# Fitting an antibody to a mixed hydrophobic and polar site on an HPt domain

This site asks a binder to cover greasy methionine, isoleucine and leucine side chains on helices while accommodating a polar loop of aspartate, histidine and asparagine next door. Burying the first group is generally favorable, but polar groups that lose their water need new partners. The target is an HPt domain-containing protein from unclassified Desulfobacteraceae, and the binder is an antibody Fv. All structures here are modeled, so every effect on binding is a prediction, not a measurement.

Target sequence: MDHILDKQALMDMIDHNADLLKELIRLYLANLPKLMAQIKEGVLKKDGSMIEQPAHALKGMSYNISAQKIASAALTLEKTGRSNDLTQIQENYAVLEKEAQDLENVLNALLQSAG

Starting Fv: VH: QVQLQQSGADLVRPGASVKLSCTASGFLIEQSSVHWVKQRPEQGLEWIGRISPEYASIKYAPKFQDKATLTADTSSNTAYLQLSSLTSEDTAVYYCGRNATFTSWGQGTTLTVSS VL: DIVMTQSQKLMSTSVGDRVSITCKASQIVRRFHAWYQQKPGQSPKPLIYLVFLRPTGVPDRFTGSGSGTDFTLTINNVQSDDLADYFCLQFFTSPRTFGAGTKLELK

Numbering runs sequentially along each chain, not by an antibody scheme. Binder residues are marked heavy or light, and all others belong to the target.

Initially, the heavy chain faces the loop of Asp15, His16 and Asn17, with heavy Arg50 forming salt bridges to Asp12 and Asp15. The light chain covers Met13, Leu20, Leu24 and Leu27 and reaches Tyr63 and Asn64. Each candidate is built on, and compared with, the best so far: the working design.

## Candidate 1: heavy p.Gln31Lys / light p.Arg30Leu

The pair gives a predicted loss. Heavy Gln31 in CDR-H1 has no stable contact to give up, whereas light Arg30 in CDR-L1 rests against Tyr63 and Asn64. The candidate cannot be placed reliably on the target, so the cause remains unclear.

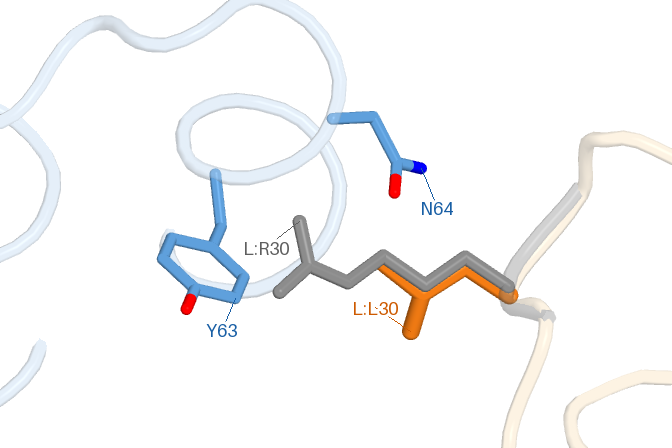
Light p.Arg30Leu, overlaid on the earlier pose near Tyr63 and Asn64, with the old side chain gray, the new one orange and target residues blue. Throughout, dashed lines are the polar contacts of just the one model drawn; only those that persist from model to model count as bonds in the text.

## Candidate 2: light p.Arg31Leu / p.Phe52Trp

These changes are predicted to diminish binding. Light Arg31 and light Phe52, in CDR-L2, both lean on Leu27. Leucine suits such a neighbor in principle, though tryptophan might crowd it; no dependable pose emerges to check this.

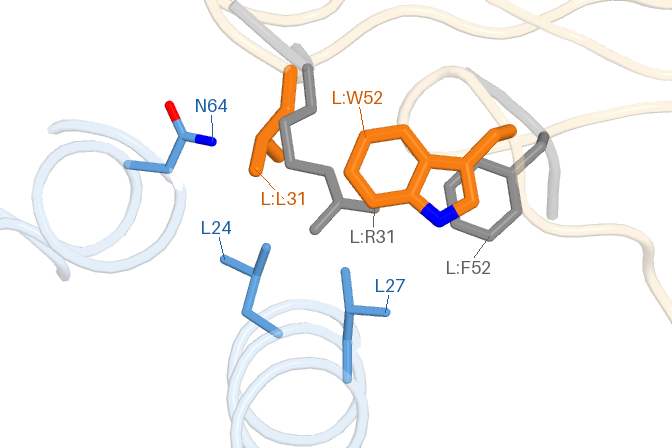
Light p.Arg31Leu / p.Phe52Trp with Leu24, Leu27 and Asn64.

## Candidate 3: heavy p.Thr101Gln / light p.Arg30Gly / p.Phe92Asn

The result is a predicted loss. Heavy Thr101 in CDR-H3 only grazes Asn17 and Leu20. Glycine removes the side chain lying against Tyr63 and Asn64, and asparagine replaces the CDR-L3 ring covering Met13. Lost packing is a plausible cause, but the new pose is uncertain.

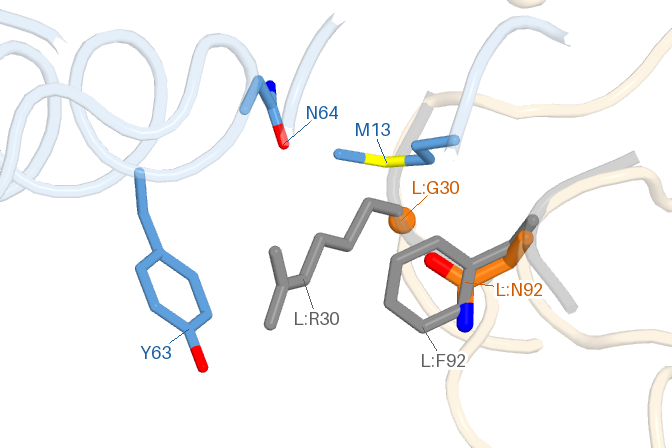
Light p.Arg30Gly / p.Phe92Asn, overlaid on the earlier pose beside Met13, Tyr63 and Asn64.

## Candidate 4: light p.Arg30Leu / p.Phe32Tyr

A predicted loss follows. Light Phe32 sits against Met13 and Leu24, where an added hydroxyl might lack a partner. With no trustworthy pose, and light Arg30 changed too, that is only an inference.

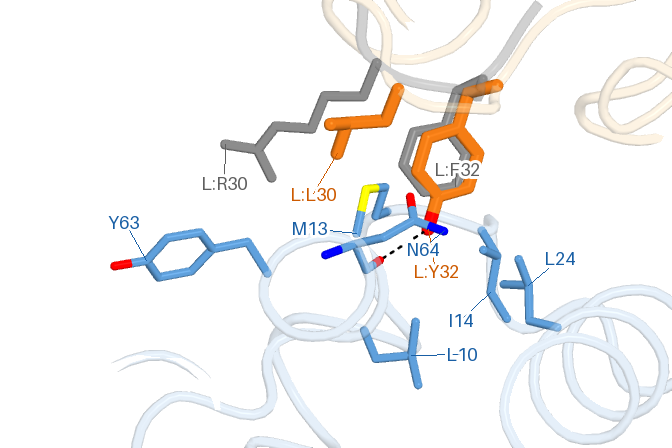
Light p.Arg30Leu / p.Phe32Tyr with Leu10, Met13, Ile14, Leu24, Tyr63 and Asn64.

## Candidate 5: heavy p.Ser52Tyr / light p.Arg31Pro

This pair is predicted to boost binding and becomes the working design. In CDR-H2, heavy Ser52 hardly reaches His16, whereas tyrosine lies against both Asp15 and His16. Light Pro31 meets Leu24, where arginine met Leu27.

Heavy Ser33 and the heavy Ala100 backbone make new hydrogen bonds to Asp15, while packing from heavy Asn99 to Asn17 and from light Arg30 to Tyr63 and Asn64 recedes. Better coverage of the loop may help, although either change could be responsible.

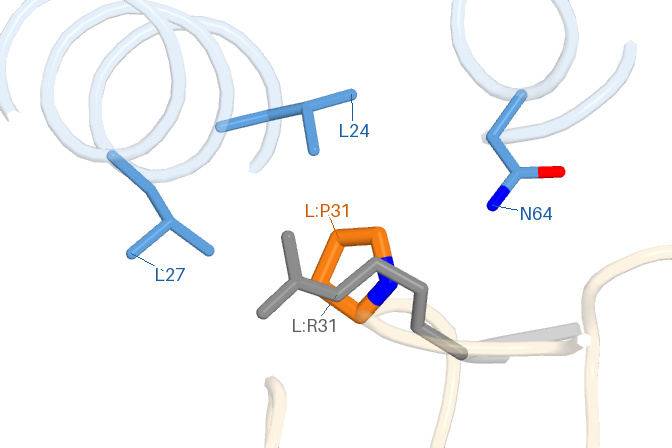
Light p.Arg31Pro with Leu24, Leu27 and Asn64.

## Candidate 6: heavy p.Ser33Leu / light p.Pro31Asp / p.Phe52Tyr

Here the predicted loss is large. Leucine cannot reproduce the heavy Ser33 hydrogen bond to Asp15, aspartate brings charge to a position facing Leu24, and tyrosine adds a hydroxyl to the ring touching Leu27. Each could be a mismatch, but no reliable pose distinguishes them.

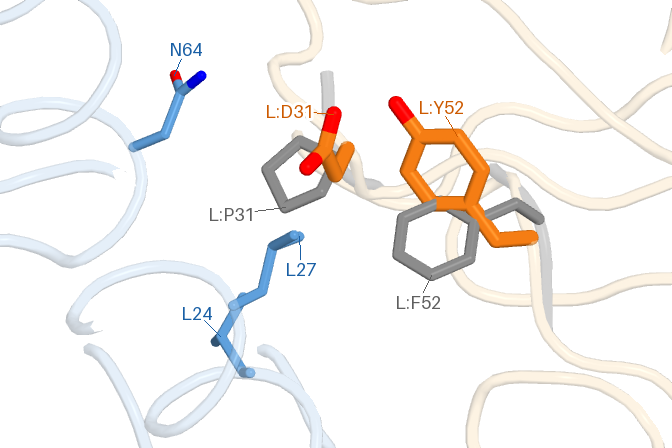
Light p.Pro31Asp / p.Phe52Tyr, overlaid on the earlier pose near Leu24, Leu27 and Asn64.

## Candidate 7: heavy p.Tyr55Thr / light p.Val29Thr

The two threonines are predicted to diminish binding. Heavy Tyr55 rests on His16 and light Val29 brushes Asn64, but neither replacement holds a contact. Heavy Tyr52 also slips off Asp15. Light Phe91 gains packing against Leu20, apparently too little to compensate.

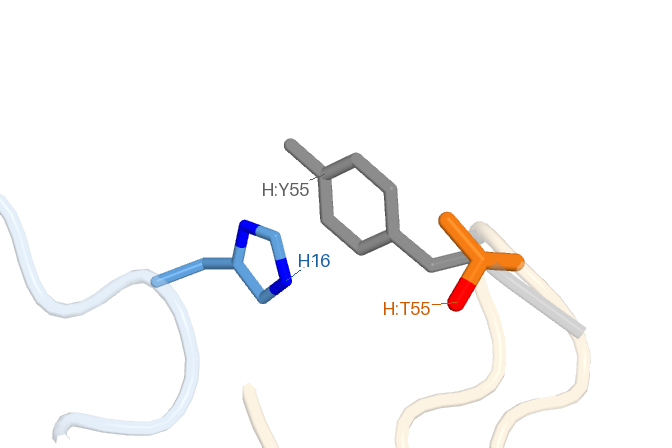
Heavy p.Tyr55Thr beside His16.

## Candidate 8: light p.Arg30Leu / p.Phe92Tyr

This combination brings a predicted loss. Locally, little changes: light Leu30 keeps the backbone hydrogen bond that arginine now makes to Asn64, and light Tyr92 covers Met13 and Asn64 as phenylalanine does. The cost may lie farther away, where heavy Arg50 and heavy Lys59 lose their salt bridges to Asp12 and heavy Ala100 loses its hydrogen bond to Asp15.

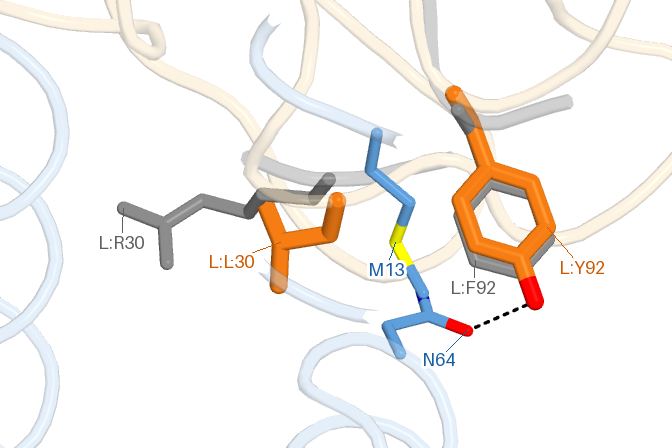
Light p.Arg30Leu / p.Phe92Tyr with Met13 and Asn64.

## Candidate 9: heavy p.Ala100Asp / light p.Arg30Leu / p.Pro31Ile

The trio yields a predicted gain and is carried forward. Light Leu30 trades the backbone hydrogen bond for packing against Tyr63 and Asn64, and light Ile31 extends proline's Leu24 contact to Asn64. Heavy Tyr52 gains a hydrogen bond to the His16 backbone, and light Phe32 reaches Ile14.

Heavy Asp100 is puzzling. It gives up alanine's contacts with Ile14 and Asp15 and puts a negative charge beside Asp15, which also loses hydrogen bonds from heavy Ser33 and heavy His35. The improvements elsewhere may outweigh this. Light Leu30 appeared in earlier predicted losses, so its value may depend on its neighbors.

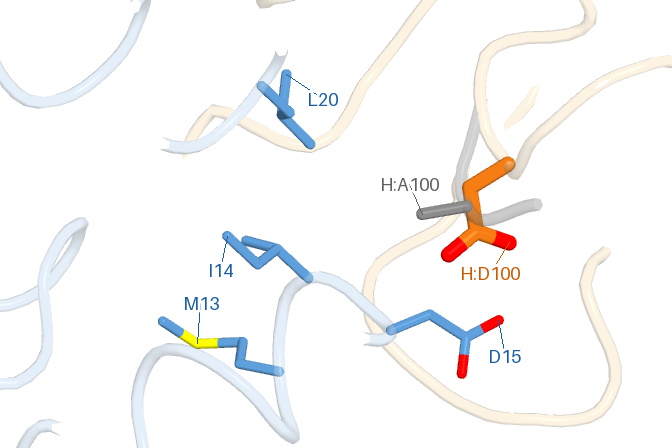
Heavy p.Ala100Asp with Met13, Ile14, Asp15 and Leu20.

## Candidate 10: heavy p.Ser33His / p.Asp100Tyr / light p.Phe32Leu

A large predicted loss results. Two bulky rings replace small residues near Asp15, while the light Phe32 ring spanning Met13, Ile14 and Leu24 gives way to leucine. Crowding and poorer coverage are both possible, but the pose is too uncertain to say.

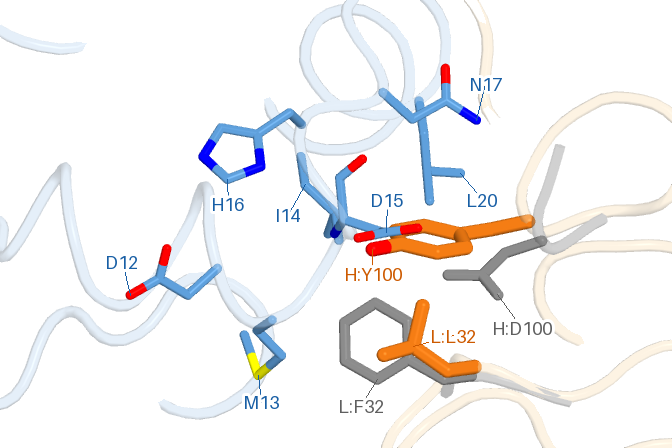
Heavy p.Asp100Tyr / light p.Phe32Leu, overlaid on the earlier pose beside Asp12 through Asn17 and Leu20.

## Candidate 11: heavy p.Arg50Gly / p.Asp100Thr / light p.Phe91Met

Together these are predicted to diminish binding sharply. Heavy Thr100 looks comfortable, touching Asp15 and hydrogen bonding to Asn17, and light Met91 merely swaps a faint contact with Leu20 for one with Met13. However, glycine removes the heavy Arg50 salt bridge to Asp15, and heavy Tyr52 loses its hydrogen bond to His16. New salt bridges to Asp15 from heavy Lys59 and light Arg96 seem not to make up for this.

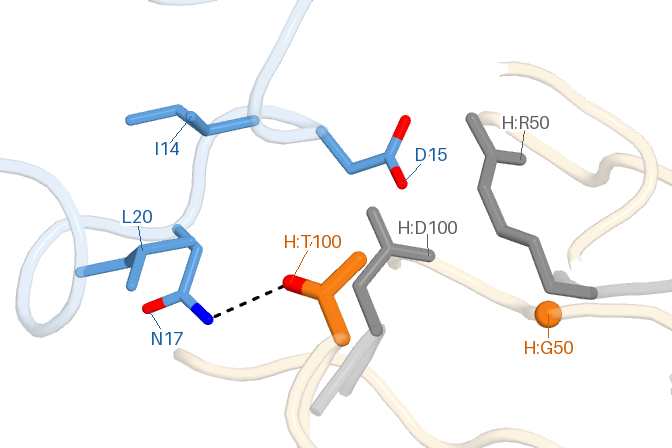
Heavy p.Arg50Gly / p.Asp100Thr with Ile14, Asp15, Asn17 and Leu20.

## Candidate 12: heavy p.Asn99Gln / light p.Phe92Tyr

This candidate shows a predicted gain and takes over as the working design. Heavy Asn99 only skims Asn17, while glutamine, one methylene longer, hydrogen bonds to it. Light Tyr92 preserves the packing against Met13. Light Ile31 adds a backbone hydrogen bond to Asn64 as light Leu30 leaves that residue. Since tyrosine also featured in candidate 8, glutamine's reach is the more appealing explanation, though it is not tested alone.

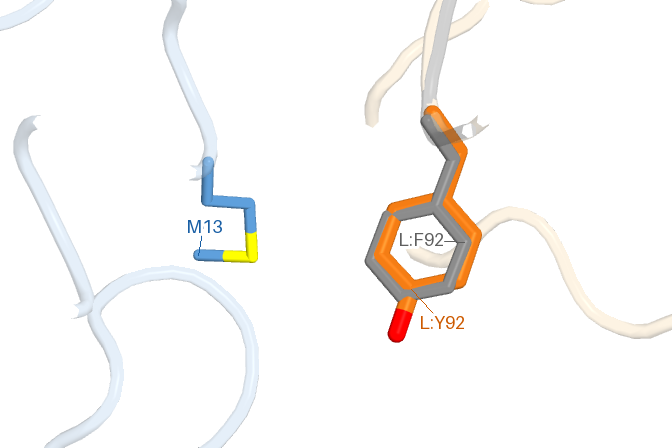
Light p.Phe92Tyr beside Met13.

## Candidate 13: heavy p.Asp100His / light p.Leu30Thr / p.Ile31Leu

The predicted loss is substantial. Heavy His100 replaces the charge conflict with packing against Ile14, Asp15 and Asn17. Light Thr30 trades Tyr63 for a hydrogen bond to Asn64, and light Leu31 still touches Asn64 but loses its backbone bond. Light Tyr92 also leaves Met13, so a disturbed light-chain fit may be to blame.

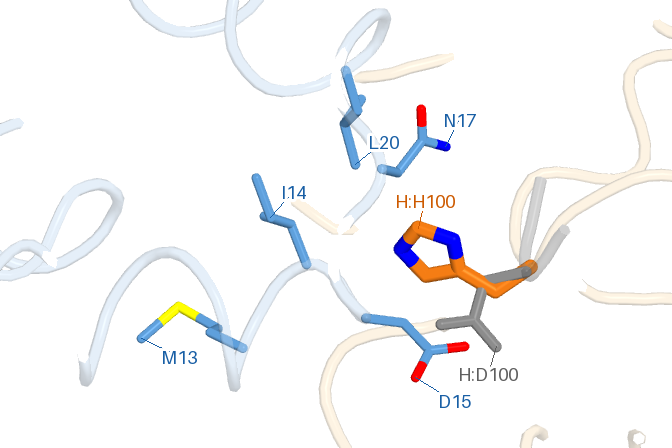
Heavy p.Asp100His with Met13, Ile14, Asp15, Asn17 and Leu20.

## Candidate 14: heavy p.Tyr55Asn / p.Asp100Asn

Predicted binding is essentially unchanged, and the working design stays. Neutral heavy Asn100 escapes the repulsion and hydrogen bonds to Asn17 and the Ile14 backbone, while Asp15 and Glu23 gain polar partners. Against that, heavy Asn55 abandons tyrosine's contact with His16, and the hydrogen bonds from heavy Gln99 and light Ile31 disappear. These effects may cancel.

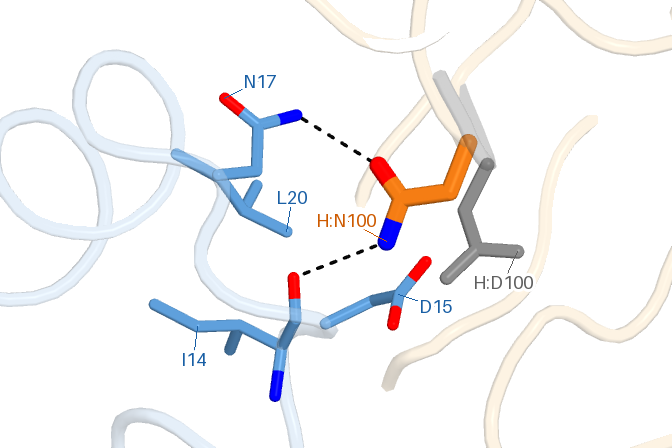
Heavy p.Asp100Asn with Ile14, Asp15, Asn17 and Leu20.

## Candidate 15: light p.Phe32Leu / p.Tyr49His / p.Leu53Asn

These changes produce a large predicted loss. Framework residue light Tyr49 and light Leu53 in CDR-L2 both rest against Glu23, and both replacements hydrogen bond to it. Light Leu32, however, keeps Met13 while losing Ile14 and Leu24. Bonds to a glutamate that water can already satisfy probably repay little of that lost hydrophobic cover.

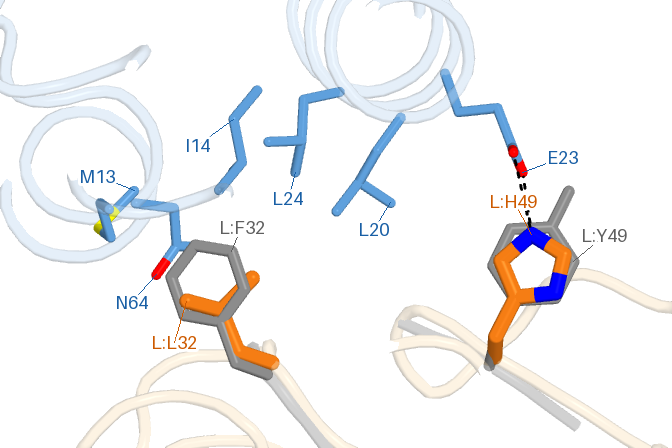
Light p.Phe32Leu / p.Tyr49His with Met13, Ile14, Leu20, Glu23, Leu24 and Asn64.

## Candidate 16: heavy p.Asp100Ala / p.Phe102Leu

The pair is predicted to diminish binding greatly. Restored heavy Ala100 removes the charge conflict but only grazes the loop, Ile14 and Leu20. Heavy Ser33 and heavy His35 regain their hydrogen bonds to Asp15, while heavy Tyr52 loses its bond to His16. Neither residue at heavy position 102 holds a target contact, though phenylalanine might support CDR-H3 internally. The contacts do not explain so large an effect.

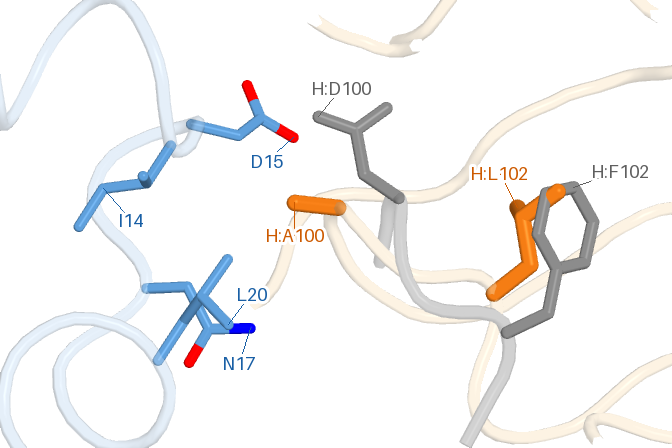
Heavy p.Asp100Ala / p.Phe102Leu with Ile14, Asp15, Asn17 and Leu20.

## What this target wants from a binder

Candidate 12 is the best overall, with a confidently modeled interface and a large predicted gain over the start. It carries heavy p.Ser52Tyr / p.Asn99Gln / p.Ala100Asp and light p.Arg30Leu / p.Arg31Ile / p.Phe92Tyr.

Final Fv: VH: QVQLQQSGADLVRPGASVKLSCTASGFLIEQSSVHWVKQRPEQGLEWIGRIYPEYASIKYAPKFQDKATLTADTSSNTAYLQLSSLTSEDTAVYYCGRQDTFTSWGQGTTLTVSS VL: DIVMTQSQKLMSTSVGDRVSITCKASQIVLIFHAWYQQKPGQSPKPLIYLVFLRPTGVPDRFTGSGSGTDFTLTINNVQSDDLADYFCLQFYTSPRTFGAGTKLELK

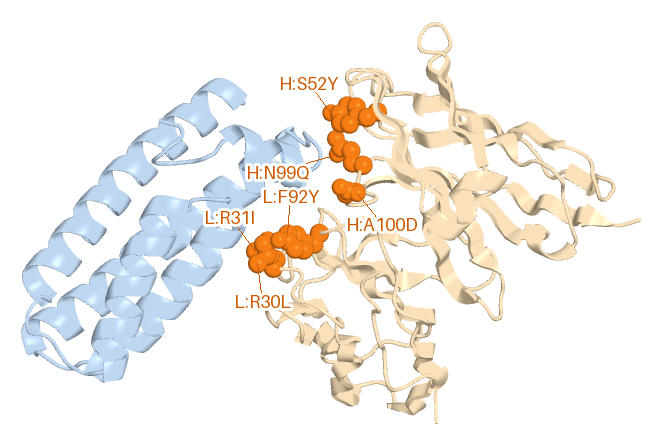
The final complex, with the target pale blue, the binder pale orange and side chains that differ from the start as orange spheres.

At the polar loop, the predictions favor a positive charge at heavy 50 for Asp15, aromatic rings at heavy 52 and 55 against His16, and an amide at heavy 99 long enough to reach Asn17. Heavy 100 is less settled: aspartate is retained despite the nearby like charge, and asparagine is the only replacement in a candidate that keeps pace.

On the helices, they favor hydrophobic cover: light Phe32 across Met13, Ile14 and Leu24, an aromatic at light 92 on Met13, and light Leu50 over Leu20 and Leu24. Light Leu30 and light Ile31 hold the edge at Tyr63 and Asn64.

Because changes always come in groups, the warnings are inferences. The predictions argue against shrinking or hydroxylating light Phe32, removing heavy Arg50, enlarging heavy Ser33, replacing heavy Phe102, and trading hydrophobic packing for extra hydrogen bonds.